# Fitting an antibody to a mixed greasy and polar site: a worked example

The chemical problem here is variety in a small space. The target's binding site places leucine, methionine and phenylalanine side chains beside arginines, glutamates and a glutamine, with stretches of backbone open to hydrogen bonding. Greasy surface rewards greasy partners, but charged and polar groups lose water when they are buried and need something in return. Each binder position therefore has its own question: grease, charge, or a hydrogen bond?

The target is an N-acetyltransferase domain-containing protein from Branchiostoma, the lancelet. The binder is an antibody Fv, made of a heavy chain (VH) and a light chain (VL), whose CDR loops (H1 to H3 and L1 to L3) face the target. Residues are numbered sequentially along each chain as shown. All structures and binding outcomes below are computer predictions; nothing here has been measured.

Target sequence: MQASNVPQLIIREVERNNRNRRTFVQVSRDTCGENFSPGEDNRIFFGYQHTHPHEQPHTKQPIAVASVLPALPEDTHPSSNFRSRHYHMLTFLFVKRDFQQMGYGRHMTEHVQRVMTSSLPRPIRVQSAAKAVHFFEKLGYTAVGEPIECVCAGTFLFRTLQNMEKQVSS

Starting design: VH: QVQLQQPGSELVRPGASVKLSCKASGYDLFLNEAHWVKQRPGQGLEWIGNIRKNFNFINYNEKFKRKATLTVDTSSNTAYMELSSLTSEDSAVYFCTVRVFKYWGQGTSVTVSS VL: DVVMTQTPLSLPVSLGDQASISCRSSQSLLGSDGNTYLHWYLQKPGQSPKLLIYKASNRVSGVPDRFSGSGSGTDFTLKISRVEAEDLGVYFCSQTLFREVTFGGGTKLEIK

The predicted pose of the binder on its target:
């Protein structure tokens, strides 16, 4: 329960290429059994377990991945259209099963939020799986509209999706 | 209101391909899934597959994996299904449907004529 | 693959009769969330299917209360307490629990 006992997450933005796409898909498959990959124009973040200063980081297997579709600077006005490019869109957040409920999802999300809002101070939107709604609420996201039922993406992760939004902090 | 607009009919030759469209309004095809369903005259419903653009996710019924190709054009908010190597067995009405089969297009009647 | 079997294939009725349509799945449709992913549709001639009942027993808004769905696990029933002319057509069930969606073969509700 002490913060000093939890390994730190090292977060790196990575380029979209075939190797990184395969790594992203591998974490997706581990998390939900589906082969999800980042969309075009998404920025991609890998989170690595940082266990000990003396350990050789010779194999860097990320335990968490995230992807974000950035807001466009020219779309300057807020919009009720949830897909508006005024907003950043957190498109994926996966943490490998064995590393869940250890604070890594929060660390990844907060880091991505800082990076995206520092470059362009716009709100962030997400379509949250039902079981993750409370996770995002604790991070300052609020629901936008009613939940939307889904049929086809994974047995349990995507039975409903809730549109959510977080405002830029001053 | 969610509306799905499909062309009424397509007449095509055997061996050719056809690309069917489904234009959505009141429903964002980047953020949400779309399904396609086949119905031959006087017969039941066969699910072809679904697509969710923001997930880069396409799921096919195994029977249609080599017959159908699903895409979404987000700029026009239009789902497409391309049917290849057409035979008389492909003559059917093809529906697009969304919101867990709550909203349906009117269907496109495809006739493969020799 | 989940096989959906409907009986009867044809159900002749007089207006005002009660009608009962059966749907059986080859696997349980009970999800780990406690919902049962079995749905019922009516397709009238020349029209698209219309969703009537979702998750076994929930009527879509605007569907008359003479329609009721029941059942659990693998055996499901749609009942119409008093058939009206607007109820005639083909009824389908479907399951959406598994990755490949499957439909029943249909039951035609028609006048004797």
């Amino acid at each position: 329960m002490q913060a000093s006992n939890v390994p730190q997450l090292i977060i790196r933005e990575v380029e979209r290429n075939n190797r990184n796409r395969r790594t992203f898909v591998q974490v997706s498959r581990d998390t939900c059994g589906e082969n999800f990959s980042p969309g075009e124009d998404n920025r991609i973040f890998f989170g690595y377990q940082h266990t000990h200063p003396h350990e050789q980081p010779h194999t860097k297997q990320p335990i968490a991945v995230a992807s974000v579709l950035p807001a466009l600077p020219e779309d300057t006005h807020p919009s009720s259209n949830f897909r508006s490019r005024h907003y950043h869109m957190l498109t994926f957040l996966f943490v490998k099963r064995d590393f869940q409920q250890m604070g890594y999802g929060r660390h990844m999300t907060e880091h991505v939020q800082r990076v995206m809002t520092s470059s362009l101070p716009r709100p962030i939107r997400v379509q949250s799986a039902a079981k993750a709604v409370h996770f995002f609420e604790k991070l300052g996201y609020t629901a936008v509209g009613e939940p939307i039922e889904c049929v086809c993406a994974g047995t349990f992760l995507f039975r409903t999706l809730q549109n959510m939004e977080k405002q830029v902090s001053s | 209101q969610v509306q799905l607009q499909q062309p009424g009919s397509e007449l095509v030759r055997p061996g050719a391909s056809v690309k069917l469209s489904c234009k959505a309004s009141g429903y964002d095809l980047f953020l949400n899934e779309a399904h396609w369903v086949k119905q031959r005259p006087g017969q039941g419903l066969e699910w072809i597959g679904n697509i969710r653009k923001n997930f880069n996710f396409i799921n096919y019924n195994e029977k249609f994996k080599r017959k159908a190709t699903l895409t979404v054009d987000t700029s026009s908010n239009t789902a497409y299904m391309e049917l290849s190597s057409l035979t008389s067995e492909d003559s059917a009405v093809y529906f697009c449907t969304v919101r867990v089969f709550k909203y349906w297009g009117q269907g496109t009647s495809v006739t493969v004529s020799s | 693959d989940v096989v959906m079997t409907q009986t009867p294939l044809s159900l002749p009725v007089s207006l005002g009769d009660q009608a009962s349509i059966s749907c059986r799945s080859s696997q349980s449709l009970l999800g780990s969330d406690g919902n049962t992913y079995l749905h019922w549709y009516l397709q009238k001639p020349g029209q698209s299917p219309k969703l009537l009942i979702y998750k076994a027993s929930n009527r879509v808004s605007g569907v008359p209360d003479r329609f009721s769905g029941s059942g659990s696990g693998t055996d499901f029933t749609l009942k119409i307490s008093r058939v009206e002319a607007e109820d005639l057509g083909v009824y389908f069930c479907s399951q959406t629990l598994f990755r490949e969606v499957t439909f029943g073969g249909g039951t035609k509700l028609e006048i004797k």

Each mutant is built on the best design so far. Its mutations are carried forward only if it is predicted to bind better.

## The CDR-H2 loop and its surroundings

Problem: Do N54L and F55K in CDR-H2 of VH, together with R99K in CDR-L3 of VL, cost us anything in binding to the target?

Solution: No, the mutant is predicted to gain binding, by a large margin, and becomes the best design so far. VH Asn54 hydrogen-bonds to target Gln127; Leu54 rests against it instead. VH Phe55 touches a broad greasy patch including Phe36, Phe92 and Phe158, while Lys55 keeps only Phe92 and Phe158. In VL, Arg99 has a salt bridge with Glu34, and Lys99 lies against Ala153 and Gly154. The three mutations arrive together, so the gain can't be divided among them.

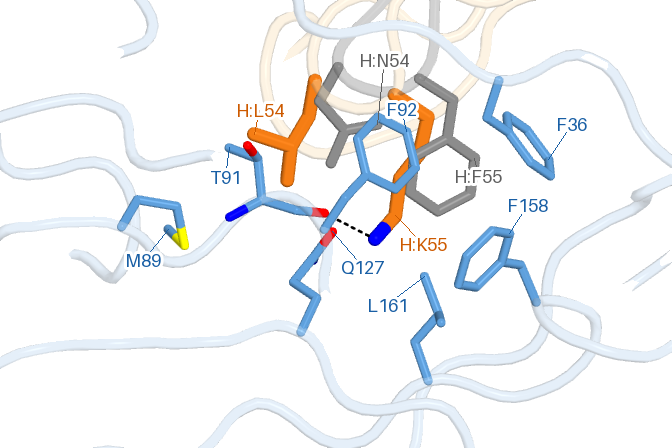
Close-up of F55K and N54L in VH, with the old side chains in gray, the new ones in orange and target residues, including Phe92, Gln127 and Phe158, in blue. Dashes in these pictures mark polar contacts in a single prediction; the discussion ignores those that don't recur across predictions.

Problem: If E33D, in CDR-H1 of VH, were the only difference from the best design so far, would binding remain the same?

Solution: No, it is predicted to decrease, so Glu33 stays. Glu33 touches target Cys150 and Val151, and its side chain hydrogen-bonds to the backbone of Val151. Asp33 makes only slight contact there and has no such bond. Both residues are acidic, so the likely reason is size: aspartate is one carbon shorter.

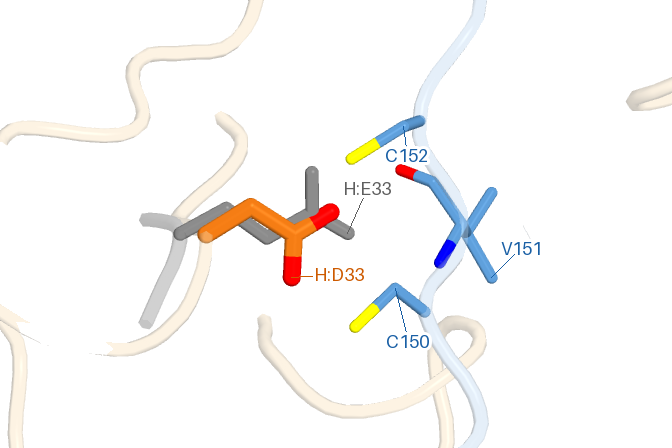
Close-up of E33D in VH, with target residues Cys150, Val151 and Cys152.

Problem: Does R52F, in CDR-H2 of VH, strengthen how the binder holds onto the target?

Solution: Yes, it is predicted to strengthen binding, and the mutant becomes the best design so far. The Arg52 side chain hydrogen-bonds to the backbone of target Phe158. Phe52 gives that up and sits against Cys150, Cys152 and Leu161. Nearby, VH Glu33 now reaches Cys152 as well, although VH Asp28 loses a salt bridge with Arg83. A plausible inference is that a greasy ring suits these largely nonpolar neighbors better than a charged side chain does.

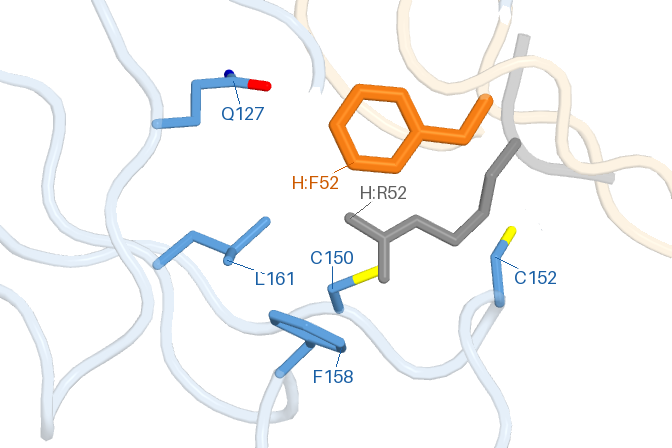
Close-up of R52F in VH, with target residues including Cys150, Cys152 and Leu161.

Problem: Does K55F, in CDR-H2 of VH, weaken the interaction between the binder and the target?

Solution: Yes, it is predicted to weaken the interaction severely, so Lys55 stays. The Lys55 side chain hydrogen-bonds to the backbone of target Thr91 while lying against Phe92. Phe55 touches Phe92, Phe158 and Leu161, but has no hydrogen bond. VH Asn56 also loses its bond to the backbone of Ser37. More greasy contact evidently isn't enough here; the lost polar contacts are the likely reason.

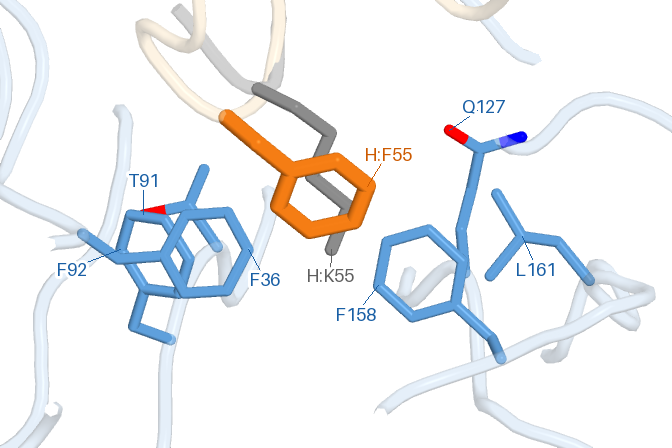
Close-up of K55F in VH, with target residues including Thr91, Phe92, Phe158 and Leu161.

Problem: Is the mutant carrying K55T and N56Y in CDR-H2 of VH, plus T96Y in CDR-L3 of VL, predicted to bind the target more strongly?

Solution: No, it appears to bind far more weakly, and it is set aside. Before the change, Lys55 holds the Thr91 backbone and Phe92, Asn56 bonds to the backbone of Ser37 and touches Gly39, and the backbone of VL Thr96 hydrogen-bonds to Arg159. The model offers no trustworthy placement for the mutant, so its contacts can't explain the loss, and no single mutation can be blamed.

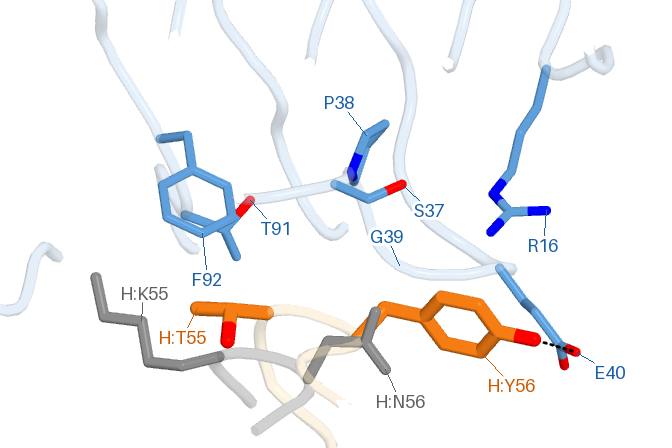
Close-up of N56Y and K55T in VH, with target residues including Ser37, Gly39, Thr91 and Phe92.

## The light-chain side and CDR-H3

Problem: Say whether L97A, in CDR-L3 of VL, raises binding.

Solution: It doesn't; predicted binding is flat, and Leu97 stays. Leu97 rests against target Phe156, and its backbone hydrogen-bonds to Arg159. Ala97 has little contact with either. VL Thr96 gains contact with Val151 while VL Lys99 loses it. Trimming this side chain appears tolerable, though the contacts don't show why the loss carries no cost.

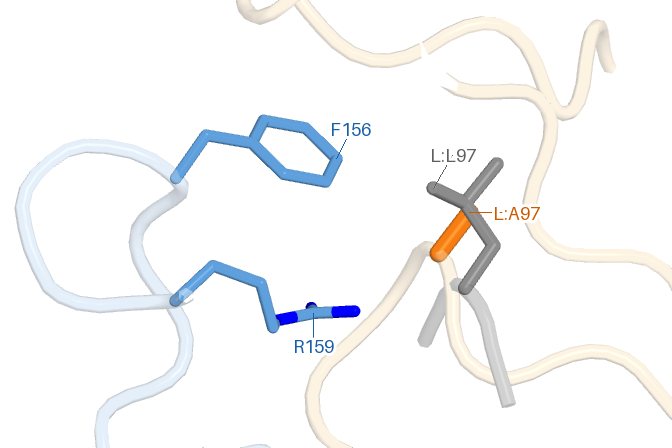
Close-up of L97A in VL, with target residues Phe156 and Arg159.

Problem: Do E33K in CDR-H1 of VH and D33E and Y37F in CDR-L1 of VL cost us anything in binding to the target?

Solution: Yes, a large loss of binding is predicted, and none of the three is kept. VH Glu33 hydrogen-bonds to the backbone of target Val151 and Cys152, VL Asp33 touches Phe156, and VL Tyr37 touches Phe156 and Arg159. In the mutant, the binder is modelled in a different pose and all three positions lose steady contact. The mutations are not separated, so the share of each is unknown.

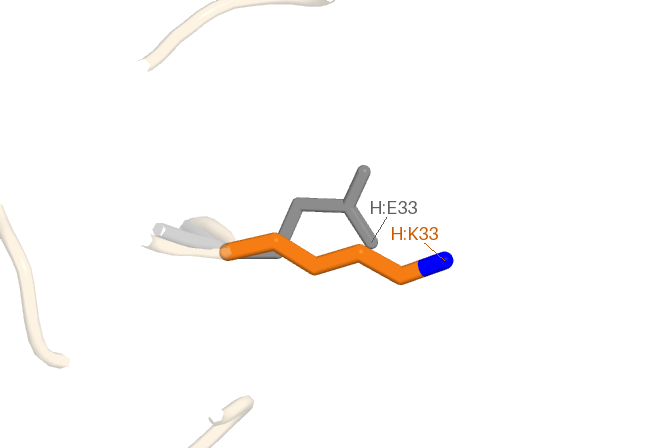
Close-up of E33K in VH, with the old binder laid onto the new pose; no target residue is close enough to be drawn.

Problem: If R99D, in CDR-H3 of VH, were the only difference from the best design so far, would binding remain the same?

Solution: Yes, it is predicted to remain about the same, and Arg99 of VH stays. Neither Arg99 nor Asp99 makes steady contact with the target. Even a reversal of charge matters little here, presumably because the side chain lies away from the interface.

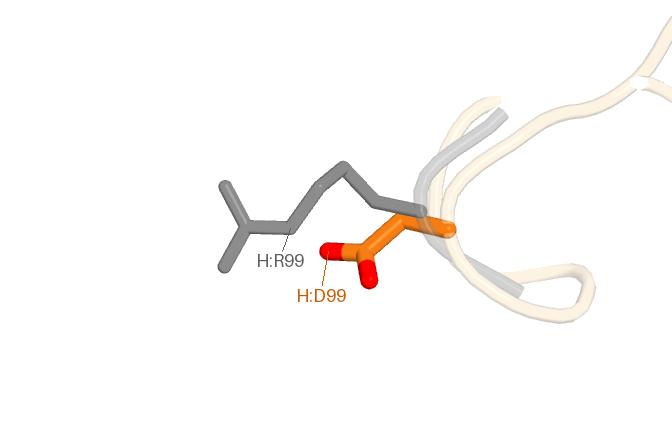
Close-up of R99D in VH; no target residue is close enough to be drawn.

Problem: Does Y37I, in CDR-L1 of VL, strengthen how the binder holds onto the target?

Solution: No, binding is predicted to get much weaker, so Tyr37 stays. Tyr37 lies against target Phe156 and Arg159; Ile37 loses Phe156 and keeps only a trace of contact with Arg159. VH Asn50 and Phe57 also lose contacts with the two cysteines and Phe92. Isoleucine is greasy but has no aromatic ring, which is the likely shortfall beside a phenylalanine and an arginine.

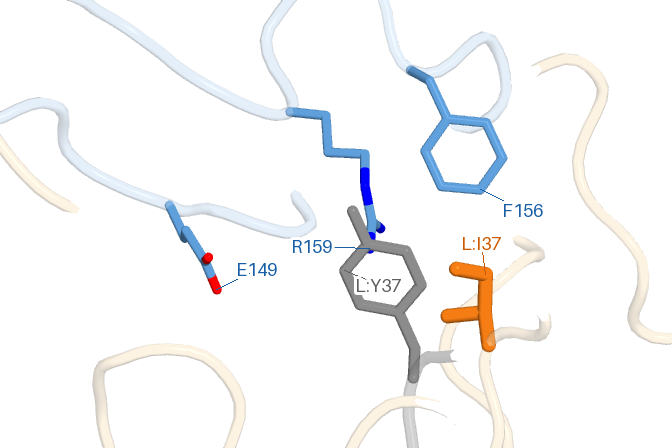
Close-up of Y37I in VL, with target residues Glu149, Phe156 and Arg159.

## CDR-H1 and CDR-H2 side by side

Problem: Does F30L, in CDR-H1 of VH, weaken the interaction between the binder and the target?

Solution: No, the interaction is predicted to tighten, and the mutant becomes the best design so far. Phe30 touches target Leu69 and Ser84; Leu30 keeps Leu69 and meets Arg85. VH Leu54 now reaches Leu69 too, and VH Asp28 hydrogen-bonds to Ser84. Perhaps the smaller greasy side chain shares this spot more easily, though the contacts don't prove it.

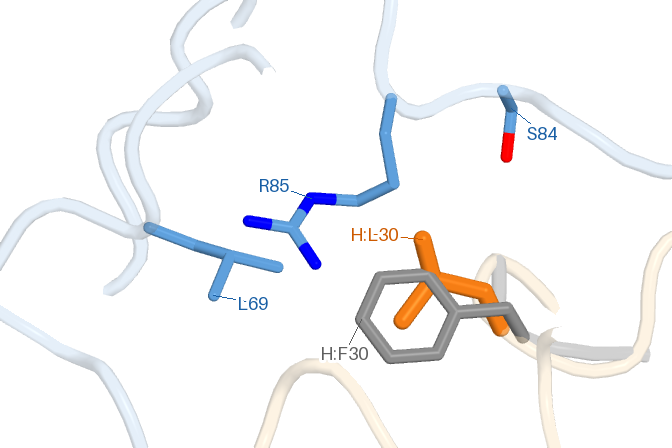
Close-up of F30L in VH, with target residues Leu69, Ser84 and Arg85.

Problem: Is the L54H mutant, changed in CDR-H2 of VH, predicted to bind the target more strongly?

Solution: No, it appears to bind far more weakly, so Leu54 stays. Leu54 touches target Leu69, Met89, Thr91 and Gln127. His54 keeps the last three and adds a hydrogen bond to Gln127, but loses Leu69. The likely reason is polarity: histidine is a poorer match for leucine and methionine.

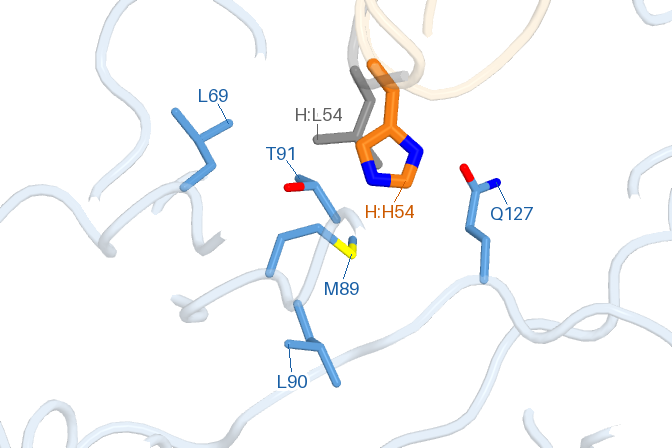
Close-up of L54H in VH, with target residues including Leu69, Met89, Thr91 and Gln127.

Problem: Say whether E33Y and H35L in CDR-H1 of VH, with S32L in CDR-L1 of VL, raise binding.

Solution: They don't; together they are predicted to lower it, and none is kept. Tyr33 touches only target Cys150, without Glu33's hydrogen bonds to the backbone of Val151 and Cys152. Leu35 stays against Val151 as His35 does, and VL Leu32 gains contact with Phe156. The lost hydrogen bonds are a reasonable suspect, but this mutant can't isolate them.

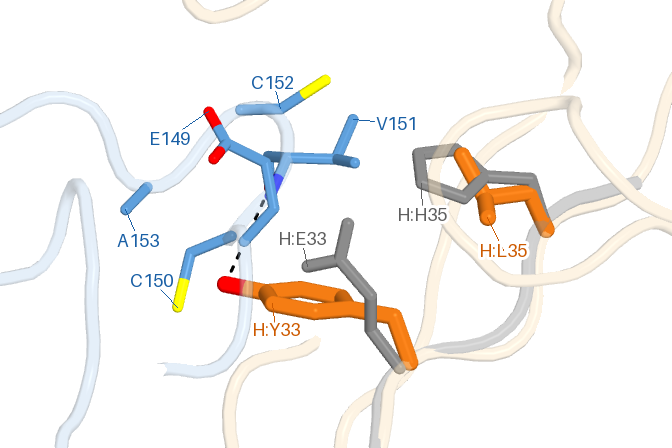
Close-up of E33Y and H35L in VH, with target residues including Cys150, Val151 and Cys152.

Problem: Do G26D in CDR-H1 and N50S and N59D in CDR-H2, all in VH, cost us anything in binding to the target?

Solution: No cost is predicted; binding holds about level, and the best design so far is unchanged. Position 26 has no steady contact before and only a slight one with target Phe82 after. Ser50 touches Cys152 just as Asn50 does. Asn59's side-chain hydrogen bond to the backbone of Cys152 disappears with Asp59. The trio is tolerated together, but small opposing effects could be hidden within it.

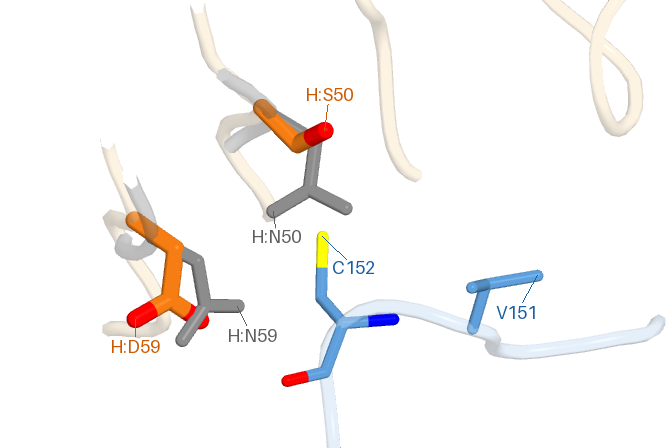
Close-up of N50S and N59D in VH, with target residues Val151 and Cys152.

Problem: If E33F, in CDR-H1 of VH, were the only difference from the best design so far, would binding remain the same?

Solution: No, it is predicted to decrease, so Glu33 stays. Phe33 touches target Cys150 but loses Val151 and Cys152, along with both backbone hydrogen bonds. VH Asn50 and Phe52 also let go of Cys152. Phenylalanine's side chain can't form those hydrogen bonds, which probably explains the loss.

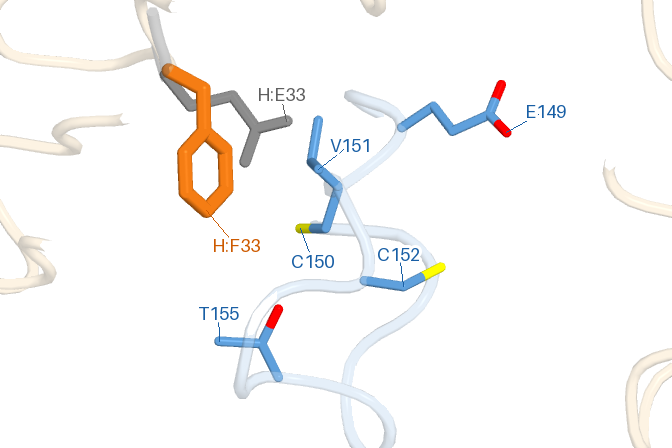
Close-up of E33F in VH, with target residues including Cys150, Val151 and Cys152.

Problem: Does L54Y, in CDR-H2 of VH, strengthen how the binder holds onto the target?

Solution: No, binding is predicted to get weaker, and Leu54 stays. Tyr54 keeps target Met89, Thr91 and Gln127, and its side chain hydrogen-bonds to the backbone of Leu90 and Gln127. It loses Leu69, however, and VH Asp28 loses its bond to Ser84. The new polar contacts seem not to repay the lost greasy one.

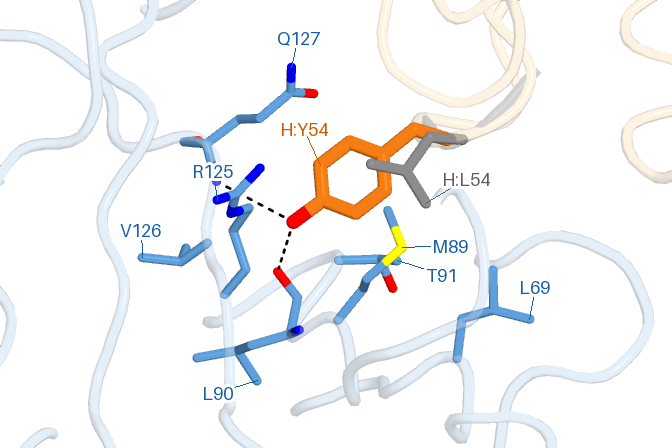
Close-up of L54Y in VH, with target residues including Leu69, Met89, Leu90 and Gln127.

## The whole interface

The best design overall is the F30L mutant. It carries F30L, R52F, N54L and F55K in VH and R99K in VL, and is predicted to bind far better than the starting design.

Final design: VH: QVQLQQPGSELVRPGASVKLSCKASGYDLLLNEAHWVKQRPGQGLEWIGNIFKLKNFINYNEKFKRKATLTVDTSSNTAYMELSSLTSEDSAVYFCTVRVFKYWGQGTSVTVSS VL: DVVMTQTPLSLPVSLGDQASISCRSSQSLLGSDGNTYLHWYLQKPGQSPKLLIYKASNRVSGVPDRFSGSGSGTDFTLKISRVEAEDLGVYFCSQTLFKEVTFGGGTKLEIK

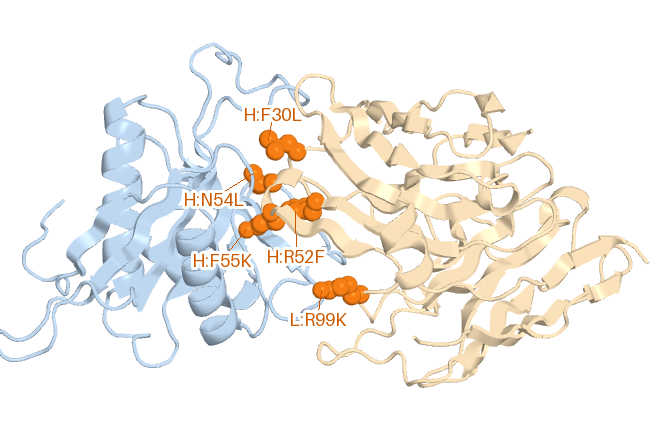
The whole final complex, with the target in pale blue, the binder in pale orange and the side chains that differ from the start as orange spheres.

What does this target want from a binder? The predictions favor a VH that mixes grease with well-placed polar groups. Position 33 wants glutamate, long enough and acidic enough to hold the backbone of Val151 and Cys152; shorter aspartate and aromatic phenylalanine each lose binding on their own. Position 54 wants a purely greasy side chain: leucine is favored over histidine and tyrosine, even though both add hydrogen bonds. Next to it, position 55 favors lysine over phenylalanine, pairing a bond to the Thr91 backbone with contact to Phe92. Phenylalanine at 52 and leucine at 30 each improve on what they replace.

On the VL side, Tyr37 matters beside Phe156 and Arg159, and isoleucine is a poor substitute. Leu97 can shrink to alanine without predicted cost. Lys99 belongs to the best design, but its own contribution is never isolated.

The predictions advise against trading Glu33's hydrogen bonds for an aromatic ring, putting polar groups at 54, or adding grease at 55 at the expense of its hydrogen bond. They also suggest caution with tyrosines at VH 56 and VL 96, tried only alongside K55T. VH position 99, away from the target, offers little to gain or lose.